Shaping a minibinder for an archaeal zinc finger protein

The target is an archaeal protein containing a zinc-binding pocket domain like that of the small zinc finger protein HVO-2753.

Target sequence: MSIRGAKFHGPTPPSDTTTNWVLAPLERGVVFACPNCGKTTIIRSARSRKLGVTYRCPECGFVGP

Starting binder sequence: SKDRDFVKFFFRLLLGFADFLEQKPENQKLTVDVIKAHAKRMVEEDLSPEYAKIAVEAKSVVDEFAVEVKKSPAAVKKFKKRAKKLLKRVN

Here is the predicted structure of the unmutated complex.
């Protein structure tokens, strides 16, 4: 499974996995598979990255920076 | 400044995932992919020139690490040392 820097296109806007903040149309987030379990796609909004908000995997409970 | 804090959080993230990689080496590919994704995104940010330069240098360090760690787990310690050195330049 490979992970790329976020470039979100689709019929529904993506949301930050932890905060549920919807990503604005031009907002660039980061998308990756949970490094602990590999089962969950984690989306980090630009806002979360700038504020240093940690993320939590909803499947395995992994908390990451 | 906002750029300073943003870059500091970015380095804390890199070091945190390097620590995680040392704890869970079986998850190496997934963890390296996370590190690469964040470094790539960071160089695409609209940062002031001094911080943009640091982000570009960090991307280079990450890219070298991604190659080296496939050959030797010891590459993680070198990566952490280089990342910490760059973080010290963020004021």
């Amino acid at each position: 499974m490979s992970i790329r820097g976020a470039k979100f296109h689709g019929p529904t806007p993506p949301s930050d996995t932890t905060t549920n903040w919807v990503l604005a149309p031009l907002e660039r987030g980061v998308v990756f598979a949970c490094p602990n379990c590999g089962k969950t796609t984690i989306i980090r909004s630009a806002r979360s990255r700038k504020l240093g908000v940690t993320y939590r995997c909803p499947e395995c409970g992994f908390v990451g920076p | 400044s906002k750029d300073r804090d943003f870059v500091k959080f970015f380095f804390r993230l890199l070091l945190g995932f390097a620590d995680f990689l040392e704890q869970k080496p079986e998850n190496q590919k997934l963890t390296v992919d996370v590190i690469k994704a964040h470094a790539k995104r960071m160089v695409e940010e609209d940062l002031s020139p001094e911080y943009a330069k640091i982000a570009v240098e960090a991307k280079s360090v990450v890219d070298e690490f991604a190659v080296e760690v496939k050959k030797s787990p010891a590459a993680v310690k070198k990566f952490k040392k280089r990342a910490k050195k760059l973080l010290k330049r963020v004021n």

Every structure here is computed, and every effect reflects a model's assessment of the interface rather than a measurement.

What does the binder substitution H38T do? Predicted affinity falls sharply. In the binder's second helix, H38 rests against target V30 and F32. Threonine may be too short to cover that patch, although the model cannot place this variant reliably.

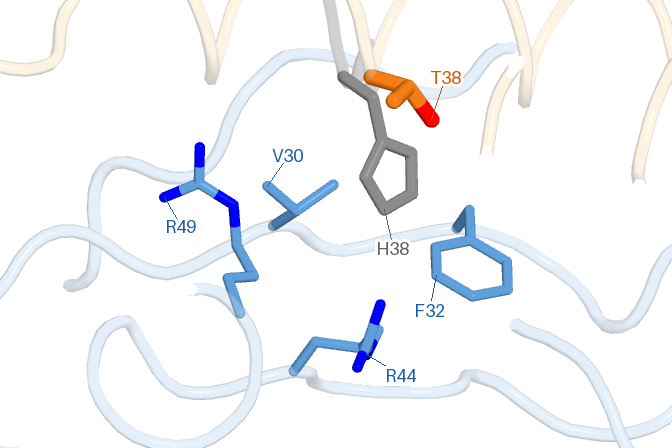
H38T laid onto the earlier pose, with the old side chain gray, the new one orange, and target V30, F32, R44 and R49 blue. The close-ups each come from a single predicted structure, whose polar contacts are dashed; some don't hold up in repeat predictions, and the text doesn't count them.

How does F17Y fare in the first helix? It is predicted to be strongly deleterious. Binder F17 sits among target P35, Y55, F62 and P65. Tyrosine adds only a hydroxyl, and without a dependable pose, the contacts do not explain the loss.

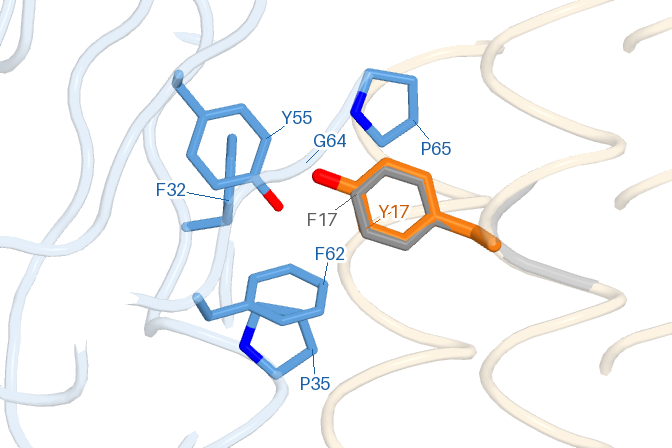
F17Y laid onto the earlier pose, near target F32, P35, Y55, F62, G64 and P65.

What about T31V together with H38I? The modelled interface deteriorates badly, leaving no clear binding arrangement. Binder T31 only grazes target P35, so losing the histidine's packing seems the likelier cause, but this variant cannot separate the two.

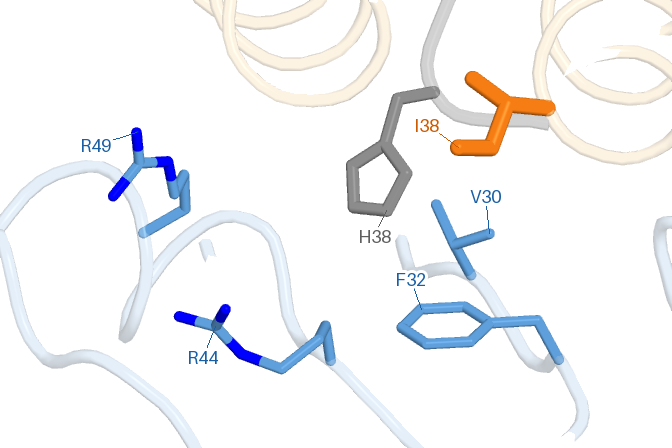
H38I beside target V30, F32, R44 and R49.

What if L30I accompanies H38F? Predicted affinity drops steeply, and the binder's placement becomes uncertain. Binder L30, in the second helix, lies against target P35. Phenylalanine keeps a ring at position 38 but lacks histidine's polar nitrogens; either substitution could be responsible.

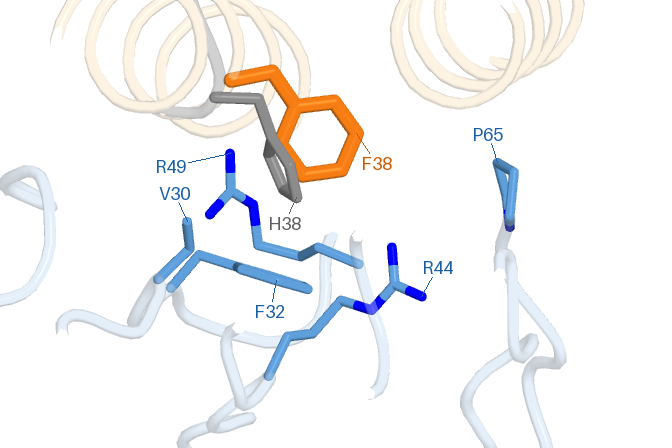
H38F laid onto the earlier pose, near target V30, F32, R44, R49 and P65.

What follows from F20S? It is expected to reduce affinity greatly. From the first helix, binder F20 covers target P35, N36 and F62. No reliable pose emerges, but a small, polar serine would probably leave that surface bare.

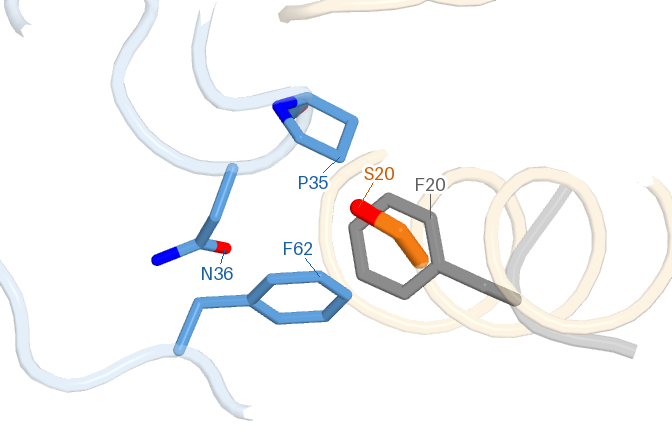
F20S beside target P35, N36 and F62.

How does the design respond to R41A? The modelled interface improves, making this the best design so far. Binder R41, in the second helix, lies against target R28, V30 and R49, bringing its positive charge close to two others. Alanine only brushes these residues, so relief from repulsion plausibly outweighs the lost packing.

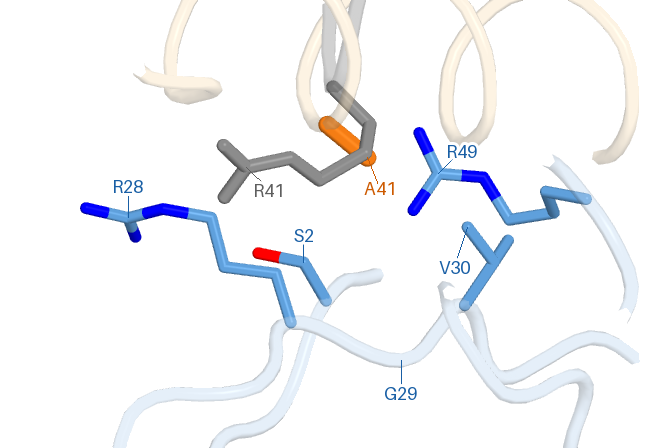
R41A among target S2, R28, G29, V30 and R49.

With A41 carried forward, what do L13K and N27F do together? They are predicted to be highly deleterious, and the model finds no convincing pose. Binder L13, in the first helix, touches target P65, while the binder's loop residue N27 hydrogen-bonds to the backbone of target P35 and N36. A phenylalanine side chain cannot make those bonds, and lysine may be repelled by nearby target arginines.

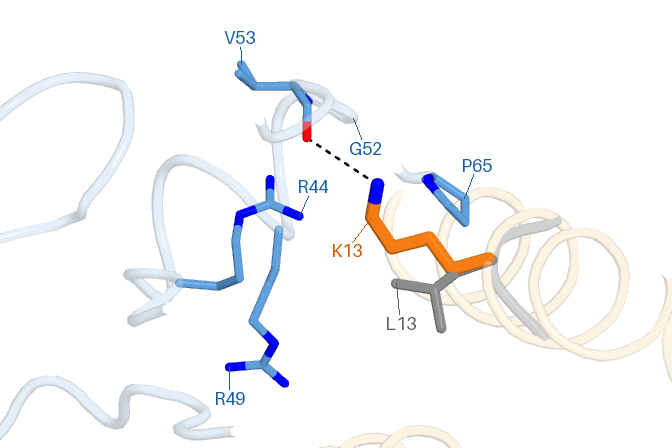
L13K near target R44, R49, G52, V53 and P65.

What is the effect of K24E? Predicted affinity falls. K24, in a binder loop, hydrogen-bonds to target N36, whereas glutamate makes no lasting contact. Binder N27 gains packing against target P35, apparently too little to compensate.

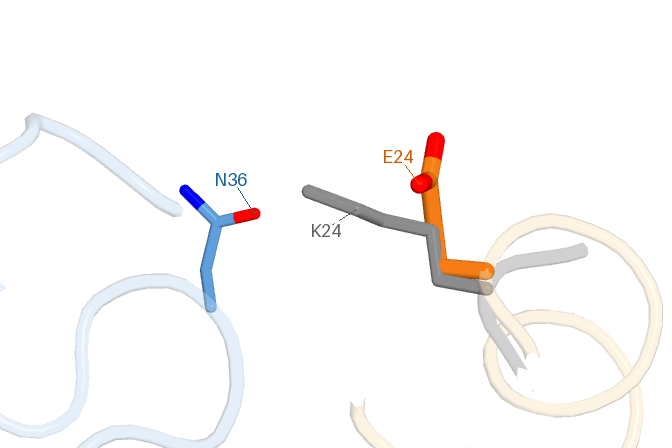
K24E beside target N36.

How do E44D and E45R fare as a pair? The modelled interface deteriorates severely, with no trustworthy pose. At the end of the second helix, binder E44 forms a salt bridge with target R28, and its loop neighbor E45 forms one with target R49. Shortening one acid and reversing the other's charge could disrupt both pairings.

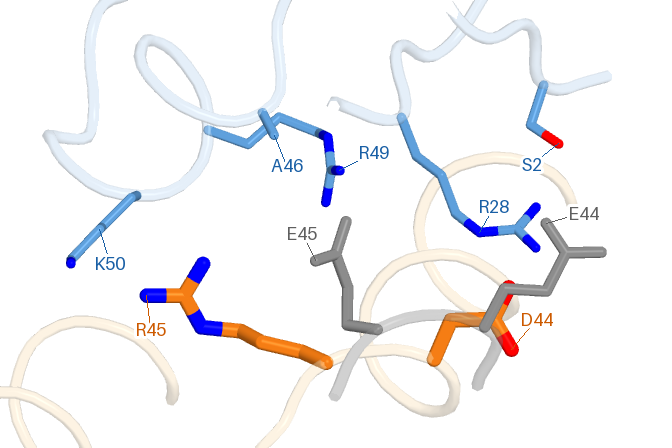
E44D and E45R near target S2, R28, A46, R49 and K50.

What does H38I do alone? It is expected to reduce affinity substantially. Isoleucine loses the contacts with target V30 and F32, and the whole binder shifts, its F6 moving from target R49 and K50 to R28 and A46. The histidine thus appears to help position the binder in a way that hydrophobicity alone cannot.

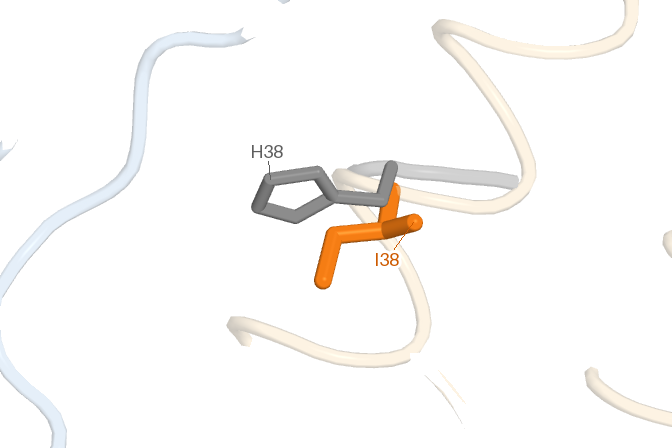
H38I with the old binder laid onto the new pose and no target residue close enough to draw.

What happens when F17Y is made with A41 present? Predicted affinity rises, and Y17 joins the best design so far. The ring keeps its packing partners and adds hydrogen bonds to target Y55 and the backbone of P65. Binder L30 also reaches target G38, and binder H38 hydrogen-bonds to target R44. Only R41A separates this from the earlier F17Y variant, suggesting that the hydroxyl's value depends on the rest of the interface.

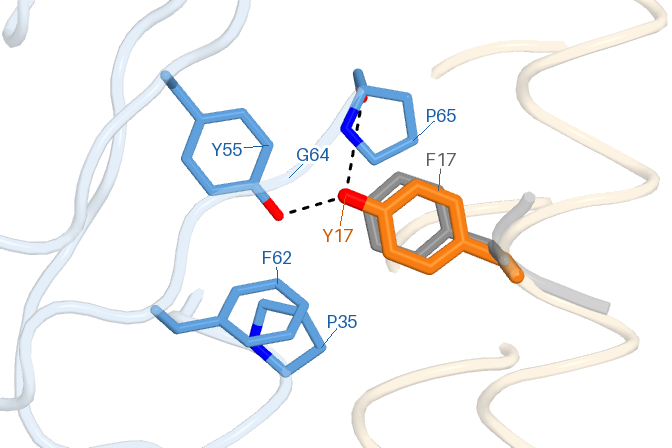
F17Y among target P35, Y55, F62, G64 and P65.

Where does E44F lead? It is predicted to be neutral and is not kept. Phenylalanine still lies against target R28 but gives up the salt bridge and the hydrogen bonds to target R28 and S2, while binder Y17 loses its packing against target Y55. A ring resting on arginine may offset these losses.

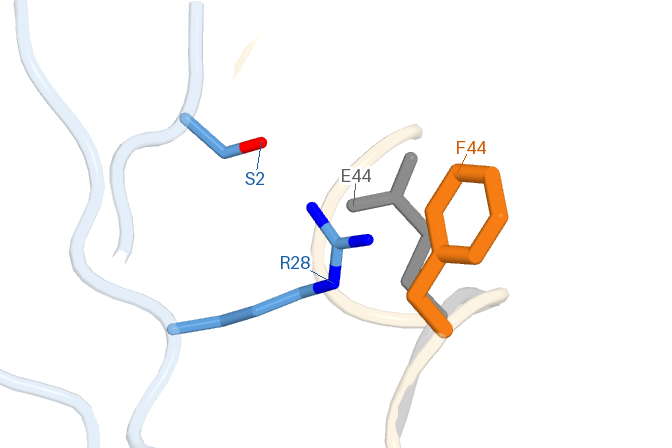
E44F beside target S2 and R28.

What comes of combining F9N and L13E in the first helix? The pair is expected to enhance affinity, and both enter the best design so far. Binder F9 lies against target K50, L51 and G52, whereas N9 hydrogen-bonds to the backbone of target R49 and K50. Binder E13 keeps leucine's contact with target P65 and adds salt bridges to target R44 and R49.

There are costs: binder E45 loses its salt bridge, and binder Y17 loses its contact with target F62 and its hydrogen bond to P65. Polar partners seem to suit this basic patch, though neither substitution can take the credit alone.

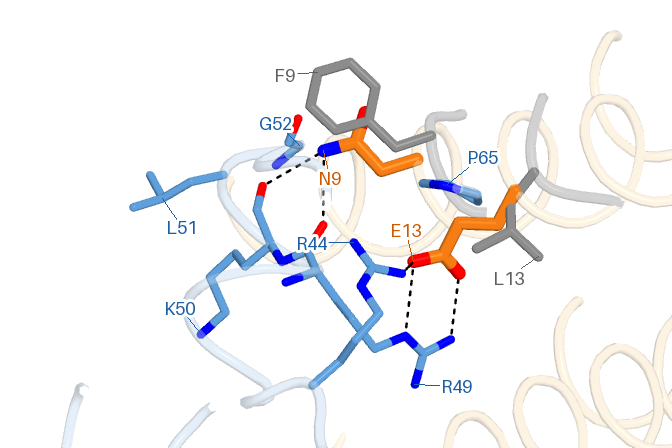
F9N and L13E near target R44, R49, K50, L51, G52 and P65.

What about F6L with Y17F? Predicted affinity falls a long way. At binder position 6, in the first helix, leucine still touches target R49 and K50 but misses A46, while F17 cannot hydrogen-bond to target Y55. Binder H38 also loses its hydrogen bonds and binder E44 its salt bridge, so the disturbance appears to spread across the interface.

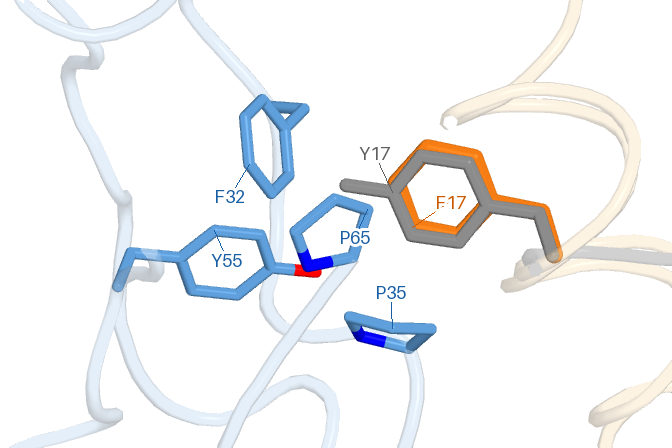
Y17F beside target F32, P35, Y55 and P65.

How does E13W compare? The modelled interface deteriorates markedly. Tryptophan spreads over target R44, G52, V53, T54, G64 and P65, but the salt bridges disappear, as do the hydrogen bonds from binder N9 and H38 to target R49. Charge pairing seems to matter more here than surface covered.

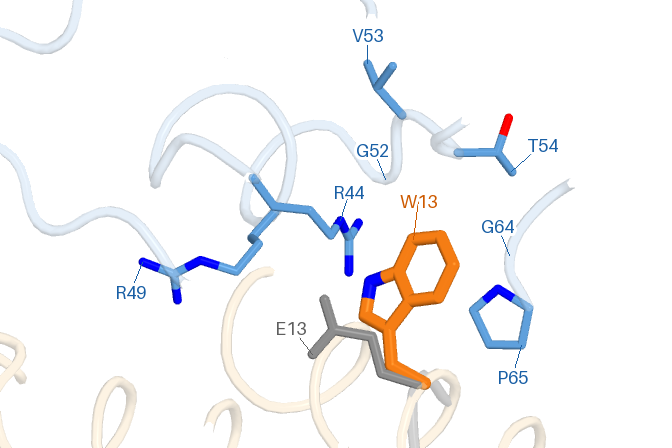
E13W among target R44, R49, G52, V53, T54, G64 and P65.

What does L30I do by itself? Predicted affinity is essentially unchanged, and leucine stays. Isoleucine keeps the contact with target P35 and loses the apparently dispensable one with target G38. This points toward H38F as the problem in the earlier pair, although the surrounding design has changed.

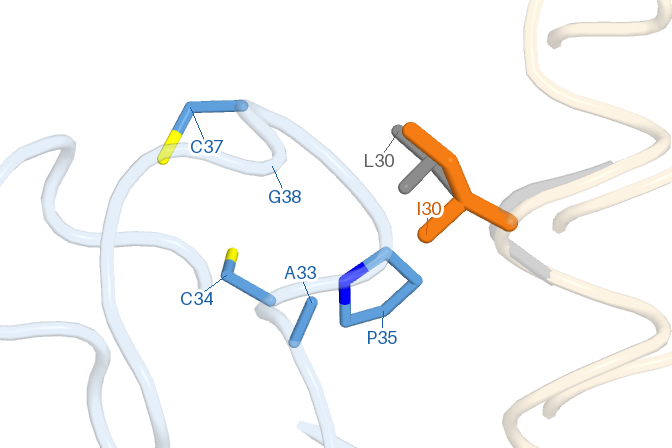
L30I near target A33, C34, P35, C37 and G38.

How does F6S affect the design? It is predicted to be deleterious. Binder F6 covers target A46, R49 and K50, while serine scarcely reaches K50. Binder N9 and E13 lose their links to target R49, even as binder E45 regains its salt bridge, so the ring may help hold that arginine in place.

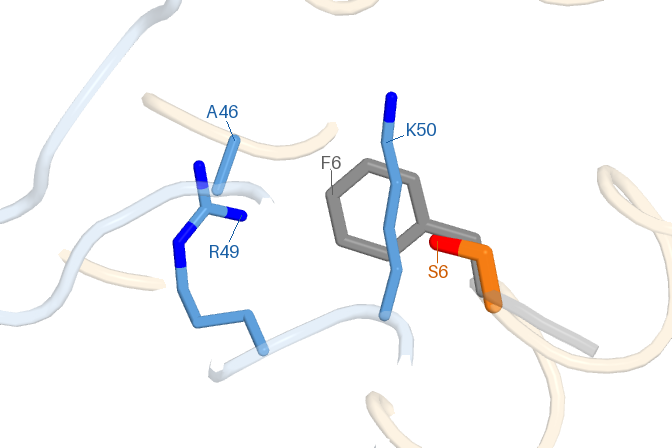
F6S beside target A46, R49 and K50.

The best design overall carries F9N, L13E, F17Y and R41A. Its interface is modelled with confidence, and its predicted affinity is far above that of the start.

Final binder sequence: SKDRDFVKNFFRELLGYADFLEQKPENQKLTVDVIKAHAKAMVEEDLSPEYAKIAVEAKSVVDEFAVEVKKSPAAVKKFKKRAKKLLKRVN

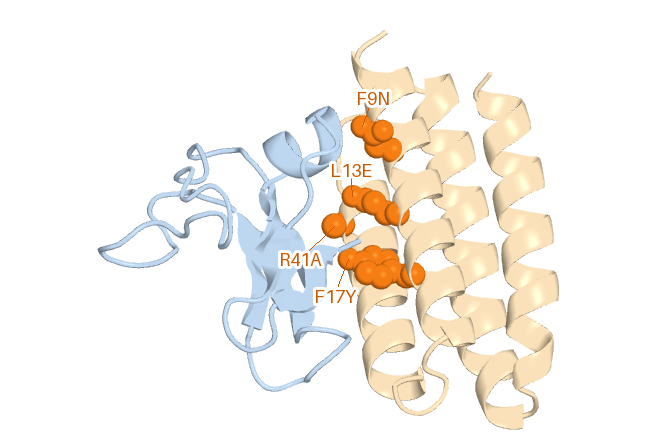
The final complex, with the target pale blue, the binder pale orange and side chains that differ from the start as orange spheres.

Around the target's basic residues R28, R44, R49 and K50, the predictions favor a binder with glutamate at 13, paired with a hydrogen-bonding asparagine at 9, a phenylalanine ring at 6 and a small, uncharged residue at 41. Binder positions 44 and 45 work as glutamates, although 44 also tolerates phenylalanine.

Across the more hydrophobic surface of target V30, F32, P35, Y55, F62 and P65, they favor histidine at binder position 38, phenylalanine at 20 and, with A41 present, tyrosine at 17. Binder V34 and either leucine or isoleucine at 30 cover target P35, while binder N27 hydrogen-bonds to the backbone there. Lysine is preferred to glutamate at binder position 24.

The predictions argue against putting positive charge beside the target's arginines, shrinking binder F6 or F20 to serine, replacing binder H38, or trading the salt bridges of binder E13 for bulk.